Nanobody substitutions against a Streptomyces Clp R domain-containing protein

Target sequence: MRELEPQAVRLLNLAQEVCRVRHGRVVAPQDLVFAYVVRQLTPPDESPGYAAQDSASPEHVLLGPEIHAVLTLETDEPVVLGELVDLAAAHCKELIGYLGIE

Starting nanobody sequence: QVQLVESGGGLVQPGGSLRLSCAASGITGKVLRSGWYRQAPGKQRELVARSGAFSGPEYADSVKGRFTISRDNDKSTVYLQMNSLKPEDTAVYYCNIRYLDPDGSPLYSSWGQGTQVTVSS

Computed backbone of the complex, before any changes:
């Protein structure tokens, strides 16, 4: 398992919450897309405040195969935010275009 | 099978410029990320520049403002424009491309064989 840089951890945690809100059990690339949108709407200084509020959702979700492939790629480089965003964009090109994300 | 071939290396004086190319063949899925890495003798390989299909480019601090990564999707080629070269840029430069299977999973990573860049007066 690769290490994740802090911004990648935050995006993935937010994607897990997105998955829970839609009543999913498996985090998919579209959850990363919506997590990225939510992140962009949140002021940088205050994103950790929501993490510190702690999730009221006790349920665990599984990471889907697309995300797992990134986490298990044979490399010593940590996972950065951009890598998760590129993964999401590659799998969700139509959704990215529909939402107007650059 | 996937092959990456780097070219454009050579000997150059300090302050000079080189343009590295990485020609990719055999990739059938979407390219996720491309990067240039370098390794000097006795040192560990380090990231020089990377760019994603959606995310913008990132550069090592030592090359910011001097190097530019770019891509030509029509030719499946990744470039590294290196300006204002310094002796400490001397290294073998490697191309790395991460790409998806045509079915969208799994993810693959391929490396080229490297091209030597030597900056010496």
């Amino acid at each position: 398992m690769r290490e994740l840089e802090p911004q990648a951890v935050r995006l993935l945690n937010l994607a897990q919450e997105v998955c829970r809100v839609r009543h999913g059990r498996v985090v998919a690339p579209q959850d990363l897309v919506f997590a990225y949108v939510v992140r962009q709407l949140t002021p940088p200084d205050e994103s950790p405040g929501y993490a510190a509020q702690d999730s009221a959702s006790p349920e665990h979700v599984l990471l889907g195969p697309e995300i797992h492939a990134v986490l298990t790629l044979e490399t010593d480089e940590p996972v950065v935010l951009g890598e998760l965003v590129d993964l999401a964009a590659a799998h969700c090109k139509e959704l990215i275009g529909y939402l107007g994300i650059e | 099978q996937v092959q990456l071939v780097e070219s454009g290396g050579g000997l150059v004086q300090p302050g000079g410029s080189l343009r590295l190319s990485c020609a990719a063949s055999g990739i059938t899925g979407k390219v996720l990320r491309s990067g240039w890495y370098r390794q000097a003798p006795g040192k560990q390989r380090e990231l020089v520049a990377r760019s994603g299909a959606f995310s913008g480019p990132e550069y090592a601090d030592s090359v910011k403002g001097r190097f530019t990564i770019s891509r030509d999707n029509d030719k499946s080629t990744v470039y590294l424009q290196m300006n204002s070269l310094k002796p400490e840029d001397t290294a073998v430069y490697y191309c790395n491309i991460r790409y998806l299977d045509p079915d969208g999973s799994p993810l693959y990573s391929s490396w080229g064989q490297g091209t030597q860049v030597t900056v010496s007066s």

The site is largely helical. In the starting complex, the binder's CDR1 and CDR2 lie along target residues Gly82 to Ala90, while CDR3 reaches target Val70, Leu73 and His91. Binder arginines pair with target Glu77, Glu83 and Asp86.

All structures and binding outcomes here are computed predictions, not laboratory measurements. Numbering is sequential along each chain rather than by an antibody scheme. Substitutions are always in the binder, and each design is built on and compared with the current lead, initially the starting nanobody.

Gain, loss or no change from arginine in place of Ala53, isoleucine in place of Leu107 and tyrosine in place of Ser109?

Result: A large predicted loss. Leu107 and Ser109 rest against target Leu73 in the current lead, but this design yields no reliable complex, so the cause cannot be traced.

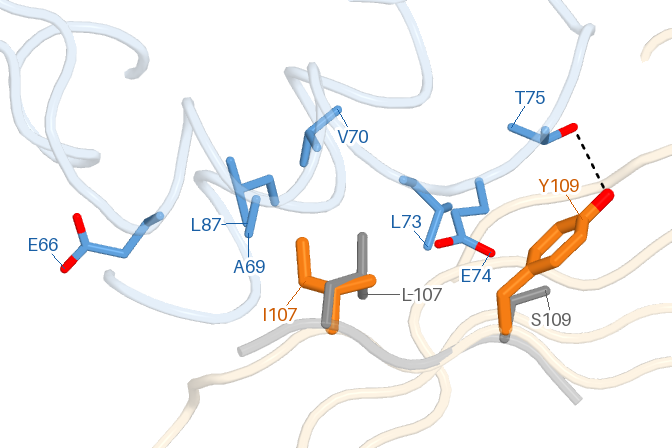
Isoleucine at 107 and tyrosine at 109 near target Val70 and Leu73, with old side chains gray, new ones orange and target residues blue. Only one of the repeated predictions is pictured each time, with dashes for its possible hydrogen bonds; a bond that most other predictions lack is treated as absent in the text.

Hypothetically, would leucine in place of Ala53 make binding worse or better?

Result: Better, by prediction. Alanine only grazes target Asp86, whereas leucine forms a backbone hydrogen bond with it and packs against target Ala89 and Ala90. Binder Phe54 also gains contact with target Tyr36. The larger nonpolar side chain probably covers helix surface that the small alanines leave exposed. This becomes the current lead.

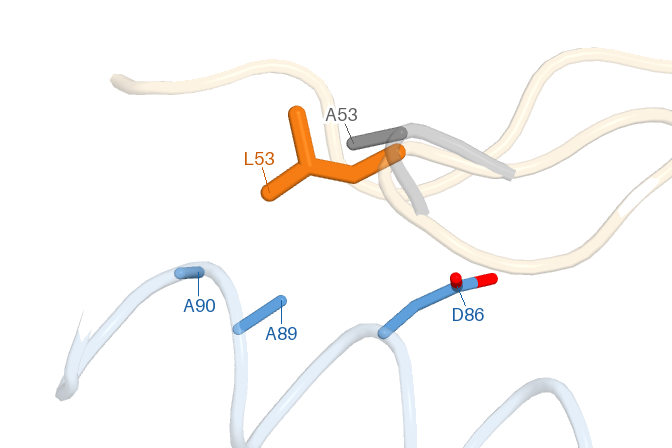
Leucine at 53 beside target Asp86, Ala89 and Ala90.

Do tyrosine in place of Arg50, leucine in place of Pro106 and methionine in place of Leu107 make a better binder?

Result: No, predicted binding is about the same. Methionine keeps leucine's contacts with target Ala69, Val70 and Leu73, and position 106 stays peripheral. Tyrosine gives up the salt bridge to target Glu77, and binder Arg33 loses its hydrogen bond to target Gly82. The contacts do not explain why these losses are tolerated. The current lead stays.

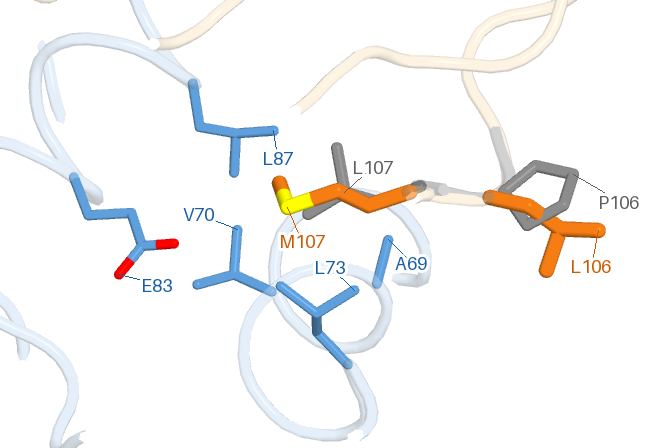
Methionine at 107 and leucine at 106 near target Ala69, Val70 and Leu73.

Briefly: aspartate in place of Leu32, methionine in place of Arg50, serine in place of Leu100, and binding?

Result: They severely impair predicted binding, and no trustworthy arrangement emerges. Leu32 normally lies against target Asp86, Leu87 and Ala90, where aspartate could meet charge repulsion. Serine may cover target His91 poorly, and methionine cannot form a salt bridge with target Glu77. Any of these could contribute.

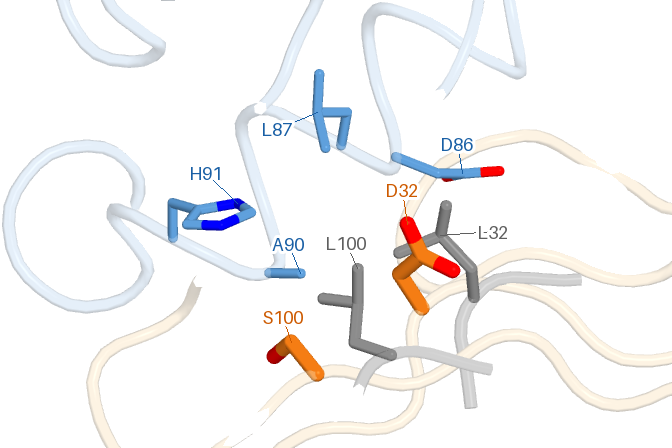
Aspartate at 32 and serine at 100 near target Asp86, Leu87 and His91.

Does a variant with arginine in place of Lys30, phenylalanine in place of Leu107 and aspartate in place of Ser109 bind better or worse?

Result: Far worse; the prediction cannot place the binder with confidence. Lys30 ordinarily hydrogen-bonds to the backbone of target Ala90. Phenylalanine might crowd the patch around target Leu73, and aspartate brings negative charge near target Glu74, but neither explanation is tested alone.

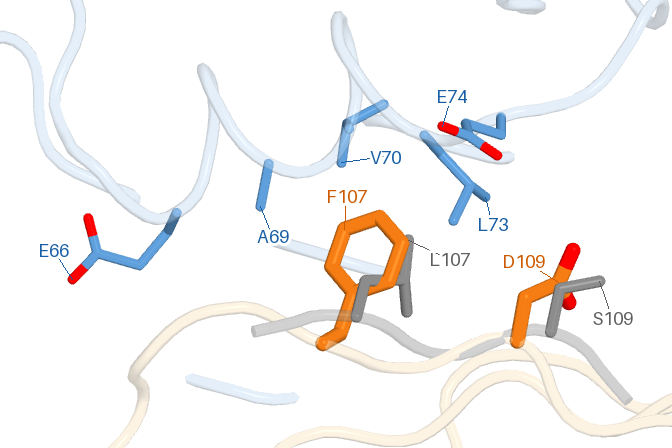
Phenylalanine at 107 and aspartate at 109 near target Val70, Leu73 and Glu74.

What do leucine in place of Phe54, proline in place of Gly56 and glutamine in place of Ser109 do to target engagement?

Result: Probably stronger engagement, as modelled. Leucine keeps the contacts with target Val85, Asp86, Ala89, Ile101 and Glu102, though here it misses target Tyr36. Glutamine still touches target Leu73, and its longer side chain adds a hydrogen bond to the backbone of target Glu74. Proline, like glycine, makes no lasting contact but may stiffen CDR2. The credit cannot be divided, and all three pass into the current lead.

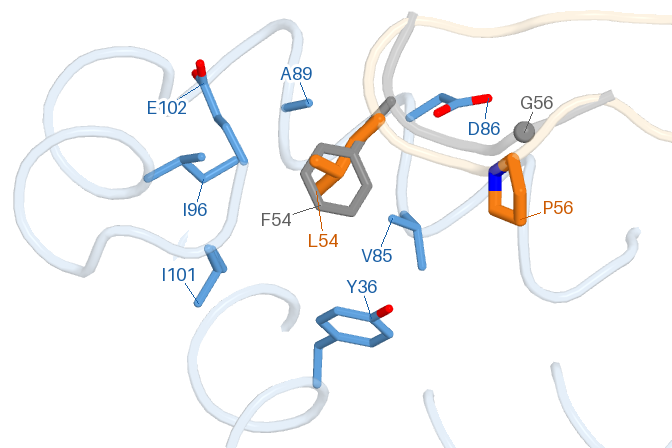
Leucine at 54 and proline at 56, with target Tyr36, Val85, Ala89 and Ile101.

Gain, loss or no change from tyrosine in place of Arg50, asparagine in place of Leu53 and phenylalanine in place of Gln109?

Result: A large predicted loss, without a dependable complex. Tyr50 was tolerated earlier, so suspicion falls more on the others. Polar asparagine may suit target Ala89 and Ala90 poorly, and phenylalanine's side chain cannot hydrogen-bond to target Glu74.

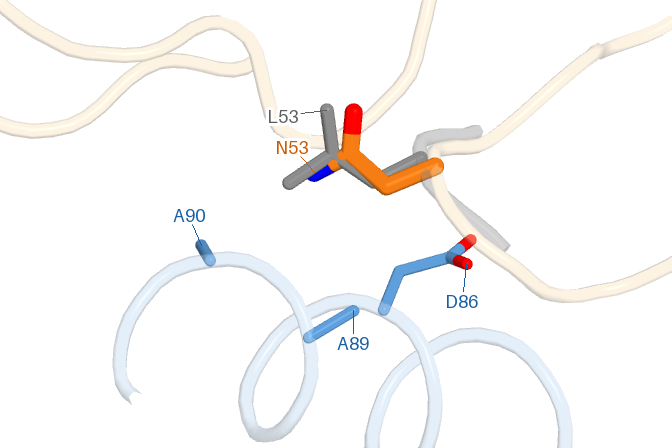
Asparagine at 53 beside target Asp86, Ala89 and Ala90.

Would isoleucine in place of Leu32, with threonine in place of both Ser105 and Pro106, make binding worse or better?

Result: Better, in the prediction. Isoleucine preserves the packing against target Asp86 and Leu87. Thr105 settles against target Pro65, which serine only brushed, perhaps through its extra methyl group, while position 106 still just skims target Ala69. Binder Leu100 now also reaches target Leu87. Closer nonpolar packing plausibly explains the combined gain, and this becomes the current lead.

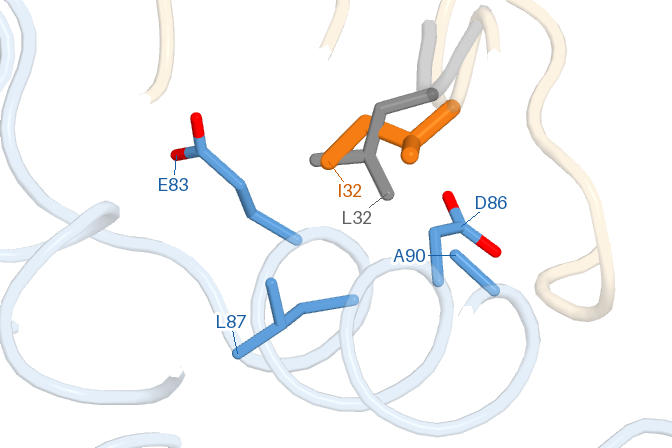
Isoleucine at 32 near target Asp86 and Leu87.

Does phenylalanine in place of Leu100 make a better binder?

Result: No, a worse one is predicted. The ring still meets target Leu87 and His91, but binder Ile32 loses target Leu87 and binder Leu54 loses target Ala89. The extra bulk seems to disturb packing elsewhere along the helix, so leucine stays.

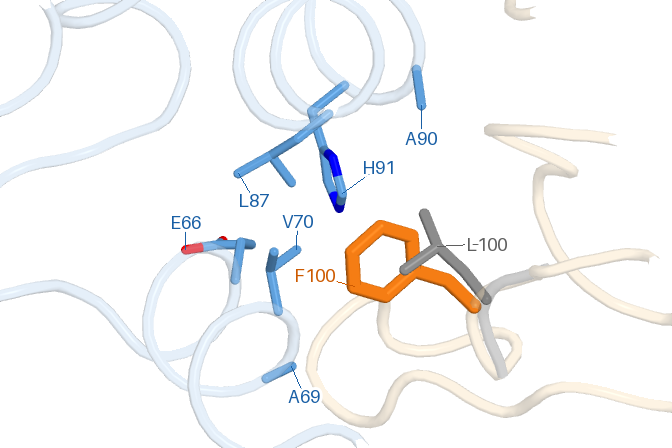
Phenylalanine at 100 near target Leu87 and His91.

Briefly: phenylalanine in place of Leu54, leucine in place of Gly104, glutamate in place of Thr106, and binding?

Result: They impair predicted binding. Phenylalanine trades target Ala89 for Ile96, and glutamate finds no stable partner. Leu104 keeps the backbone hydrogen bond to target His91 and packs against that residue, possibly displacing binder Leu100, which loses contact with it. Binder Ile32 and Thr105 also lose target Leu87 and Pro65, respectively.

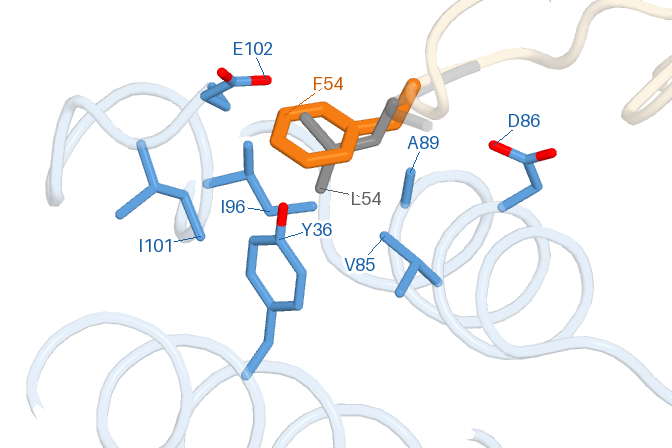
Phenylalanine at 54 among target Tyr36, Val85, Ile96 and Ile101.

Does a variant with valine in place of Tyr108 bind better or worse?

Result: Neither; predicted binding is about the same. Both side chains only graze target Leu73, so the ring probably contributes little there. The current lead keeps tyrosine.

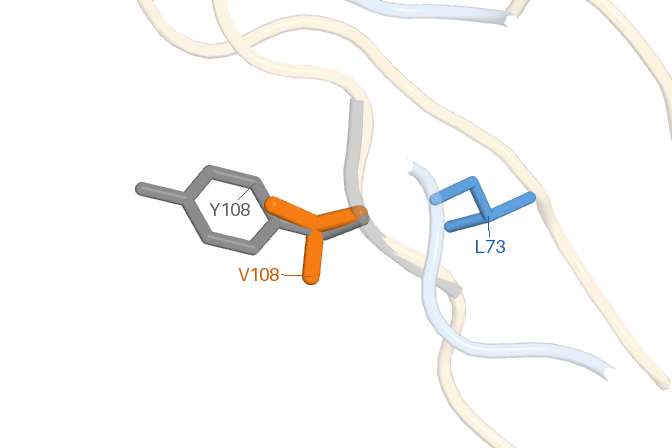
Valine at 108 near target Leu73.

What does proline in place of Asp103 do to target engagement?

Result: Probably no change, as computed. Aspartate has no consistent target partner and proline merely brushes target His91, suggesting that this position lies outside the working interface. Aspartate stays.

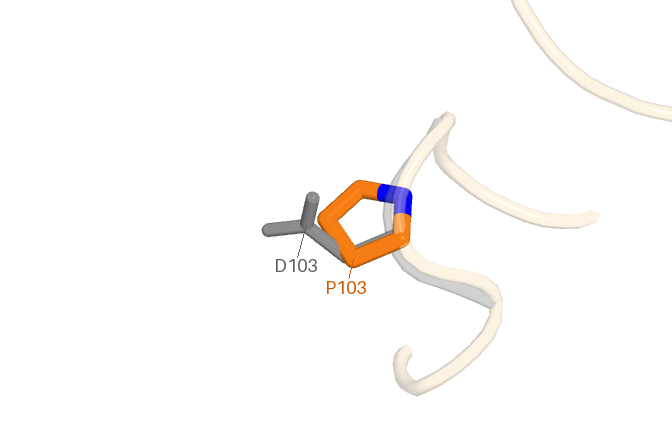
Proline at 103, with no target residue close enough to be drawn.

Gain, loss or no change from serine in place of each of Gly52, Arg98 and Gly104?

Result: A large predicted loss, with no credible complex. Arg98 sits near the like-charged target Arg2, but it packs against target Leu73 and forms salt bridges with target Glu77 and Glu83. Short, neutral serine cannot do that work, making it a likely cause. The glycines, beside target Asp86 and His91, may matter too.

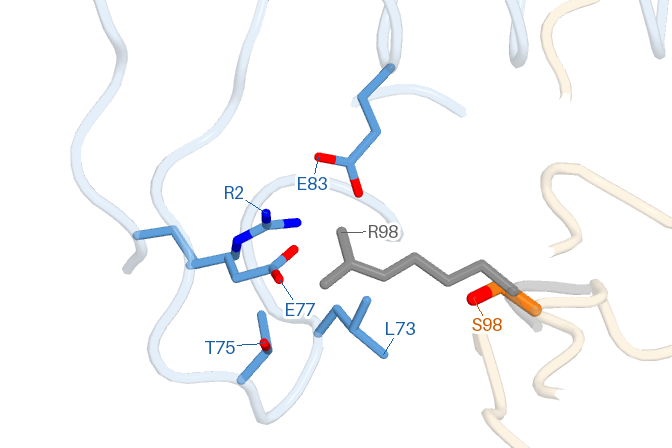
Serine at 98 with target Arg2, Leu73, Glu77 and Glu83.

Would methionine in place of Arg33, arginine in place of Leu53 and valine in place of Leu107 make binding worse or better?

Result: Worse, by prediction. Methionine still touches target Glu83 but forfeits the salt bridge to target Asp86 and the hydrogen bond to target Gly82. Arg53 retains target Asp86 and Ala89 but loses Ala90, while valine keeps leucine's partners. Binder Leu100 and Thr105 slip from target Leu87 and Pro65, respectively. Lost charge pairing and thinner packing may both contribute.

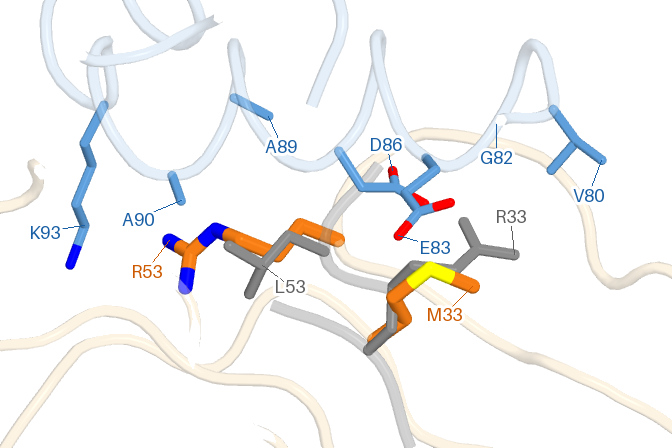
Arginine at 53 and methionine at 33 near target Glu83, Asp86 and Ala89.

Do asparagine in place of Gly52, isoleucine in place of Leu53 and glycine in place of Leu100 make a better binder?

Result: No, a far worse one is predicted. Isoleucine keeps leucine's partners and asparagine only skims target Asp86, but glycine abandons target Leu87 and His91. Binder Lys30 picks up target His91, yet binder Arg33 and Ser55 lose target Gly82, and Arg33 no longer packs against target Asp86. The damage appears to extend beyond the missing leucine.

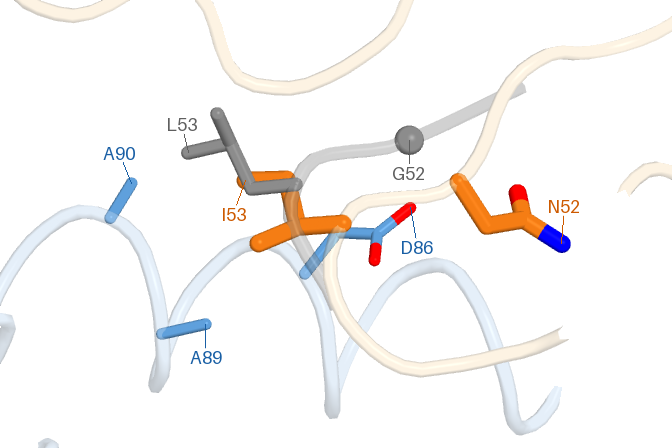
Isoleucine at 53 and asparagine at 52 near target Asp86, Ala89 and Ala90.

Briefly: glycine in place of Leu100, isoleucine in place of Thr105, valine in place of Thr106, and binding?

Result: They impair predicted binding. Positions 105 and 106 keep their contacts with target Pro65 and, faintly, Ala69. Glycine again leaves target Leu87 and His91, the likeliest cause, and binder Lys30 now approaches the like-charged target Lys93.

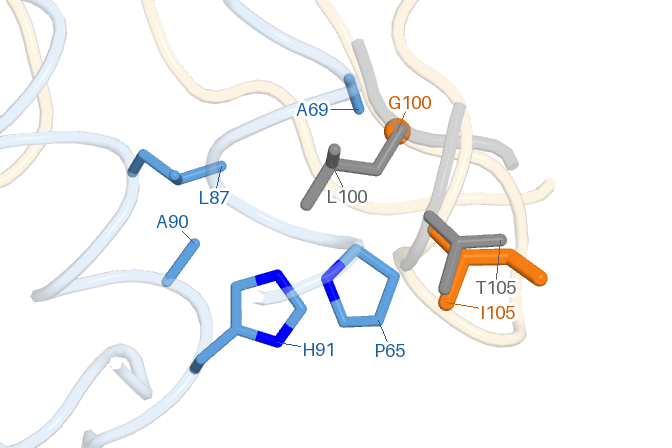
Isoleucine at 105 and glycine at 100 with target Pro65, Leu87 and His91.

The best design overall carries Ile32, Leu53, Leu54, Pro56, Thr105, Thr106 and Gln109. Its interface is confidently modelled, and it is predicted to bind far better than the starting nanobody.

Final sequence: QVQLVESGGGLVQPGGSLRLSCAASGITGKVIRSGWYRQAPGKQRELVARSGLLSPPEYADSVKGRFTISRDNDKSTVYLQMNSLKPEDTAVYYCNIRYLDPDGTTLYQSWGQGTQVTVSS

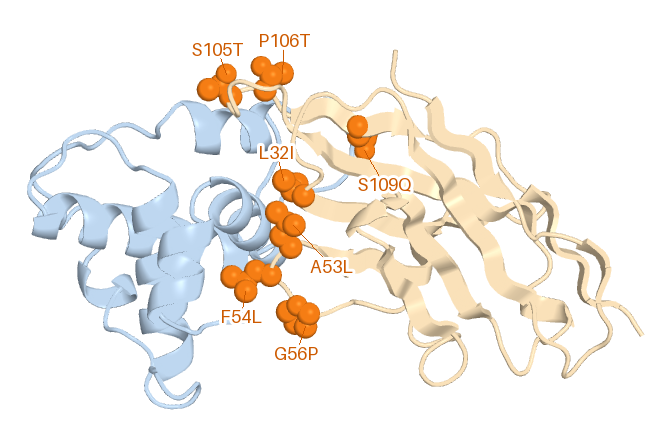
The final complex, with the target pale blue, the binder pale orange and side chains that differ from the start as orange spheres.

For this target, the predictions favor medium-sized nonpolar side chains against the helices. These are binder Ile32 and Leu100 around target Leu87, Leu53 over target Ala89 and Ala90, Leu54 beside target Val85 and Ile101, and leucine or perhaps methionine at 107 against target Val70 and Leu73. Leu53 has the clearest support, having improved the prediction alone.

They also favor keeping binder Arg33 and Arg98 opposite the target's acidic residues, whereas Arg50 appears more replaceable. Binder Tyr37 and Ser55 supply hydrogen bonds to target Glu77 and Asp86, although neither is varied. At the edges, binder Thr105 suits target Pro65 and Gln109 reaches the backbone of target Glu74, while positions 103 and 108 seem tolerant.

The predictions argue against phenylalanine at 100. Less firmly, because these changes come in combinations, they discourage very small residues at 100, aspartate at 32, polar or charged residues at 53, aromatic rings at 109 and replacing Gly52 or Gly104.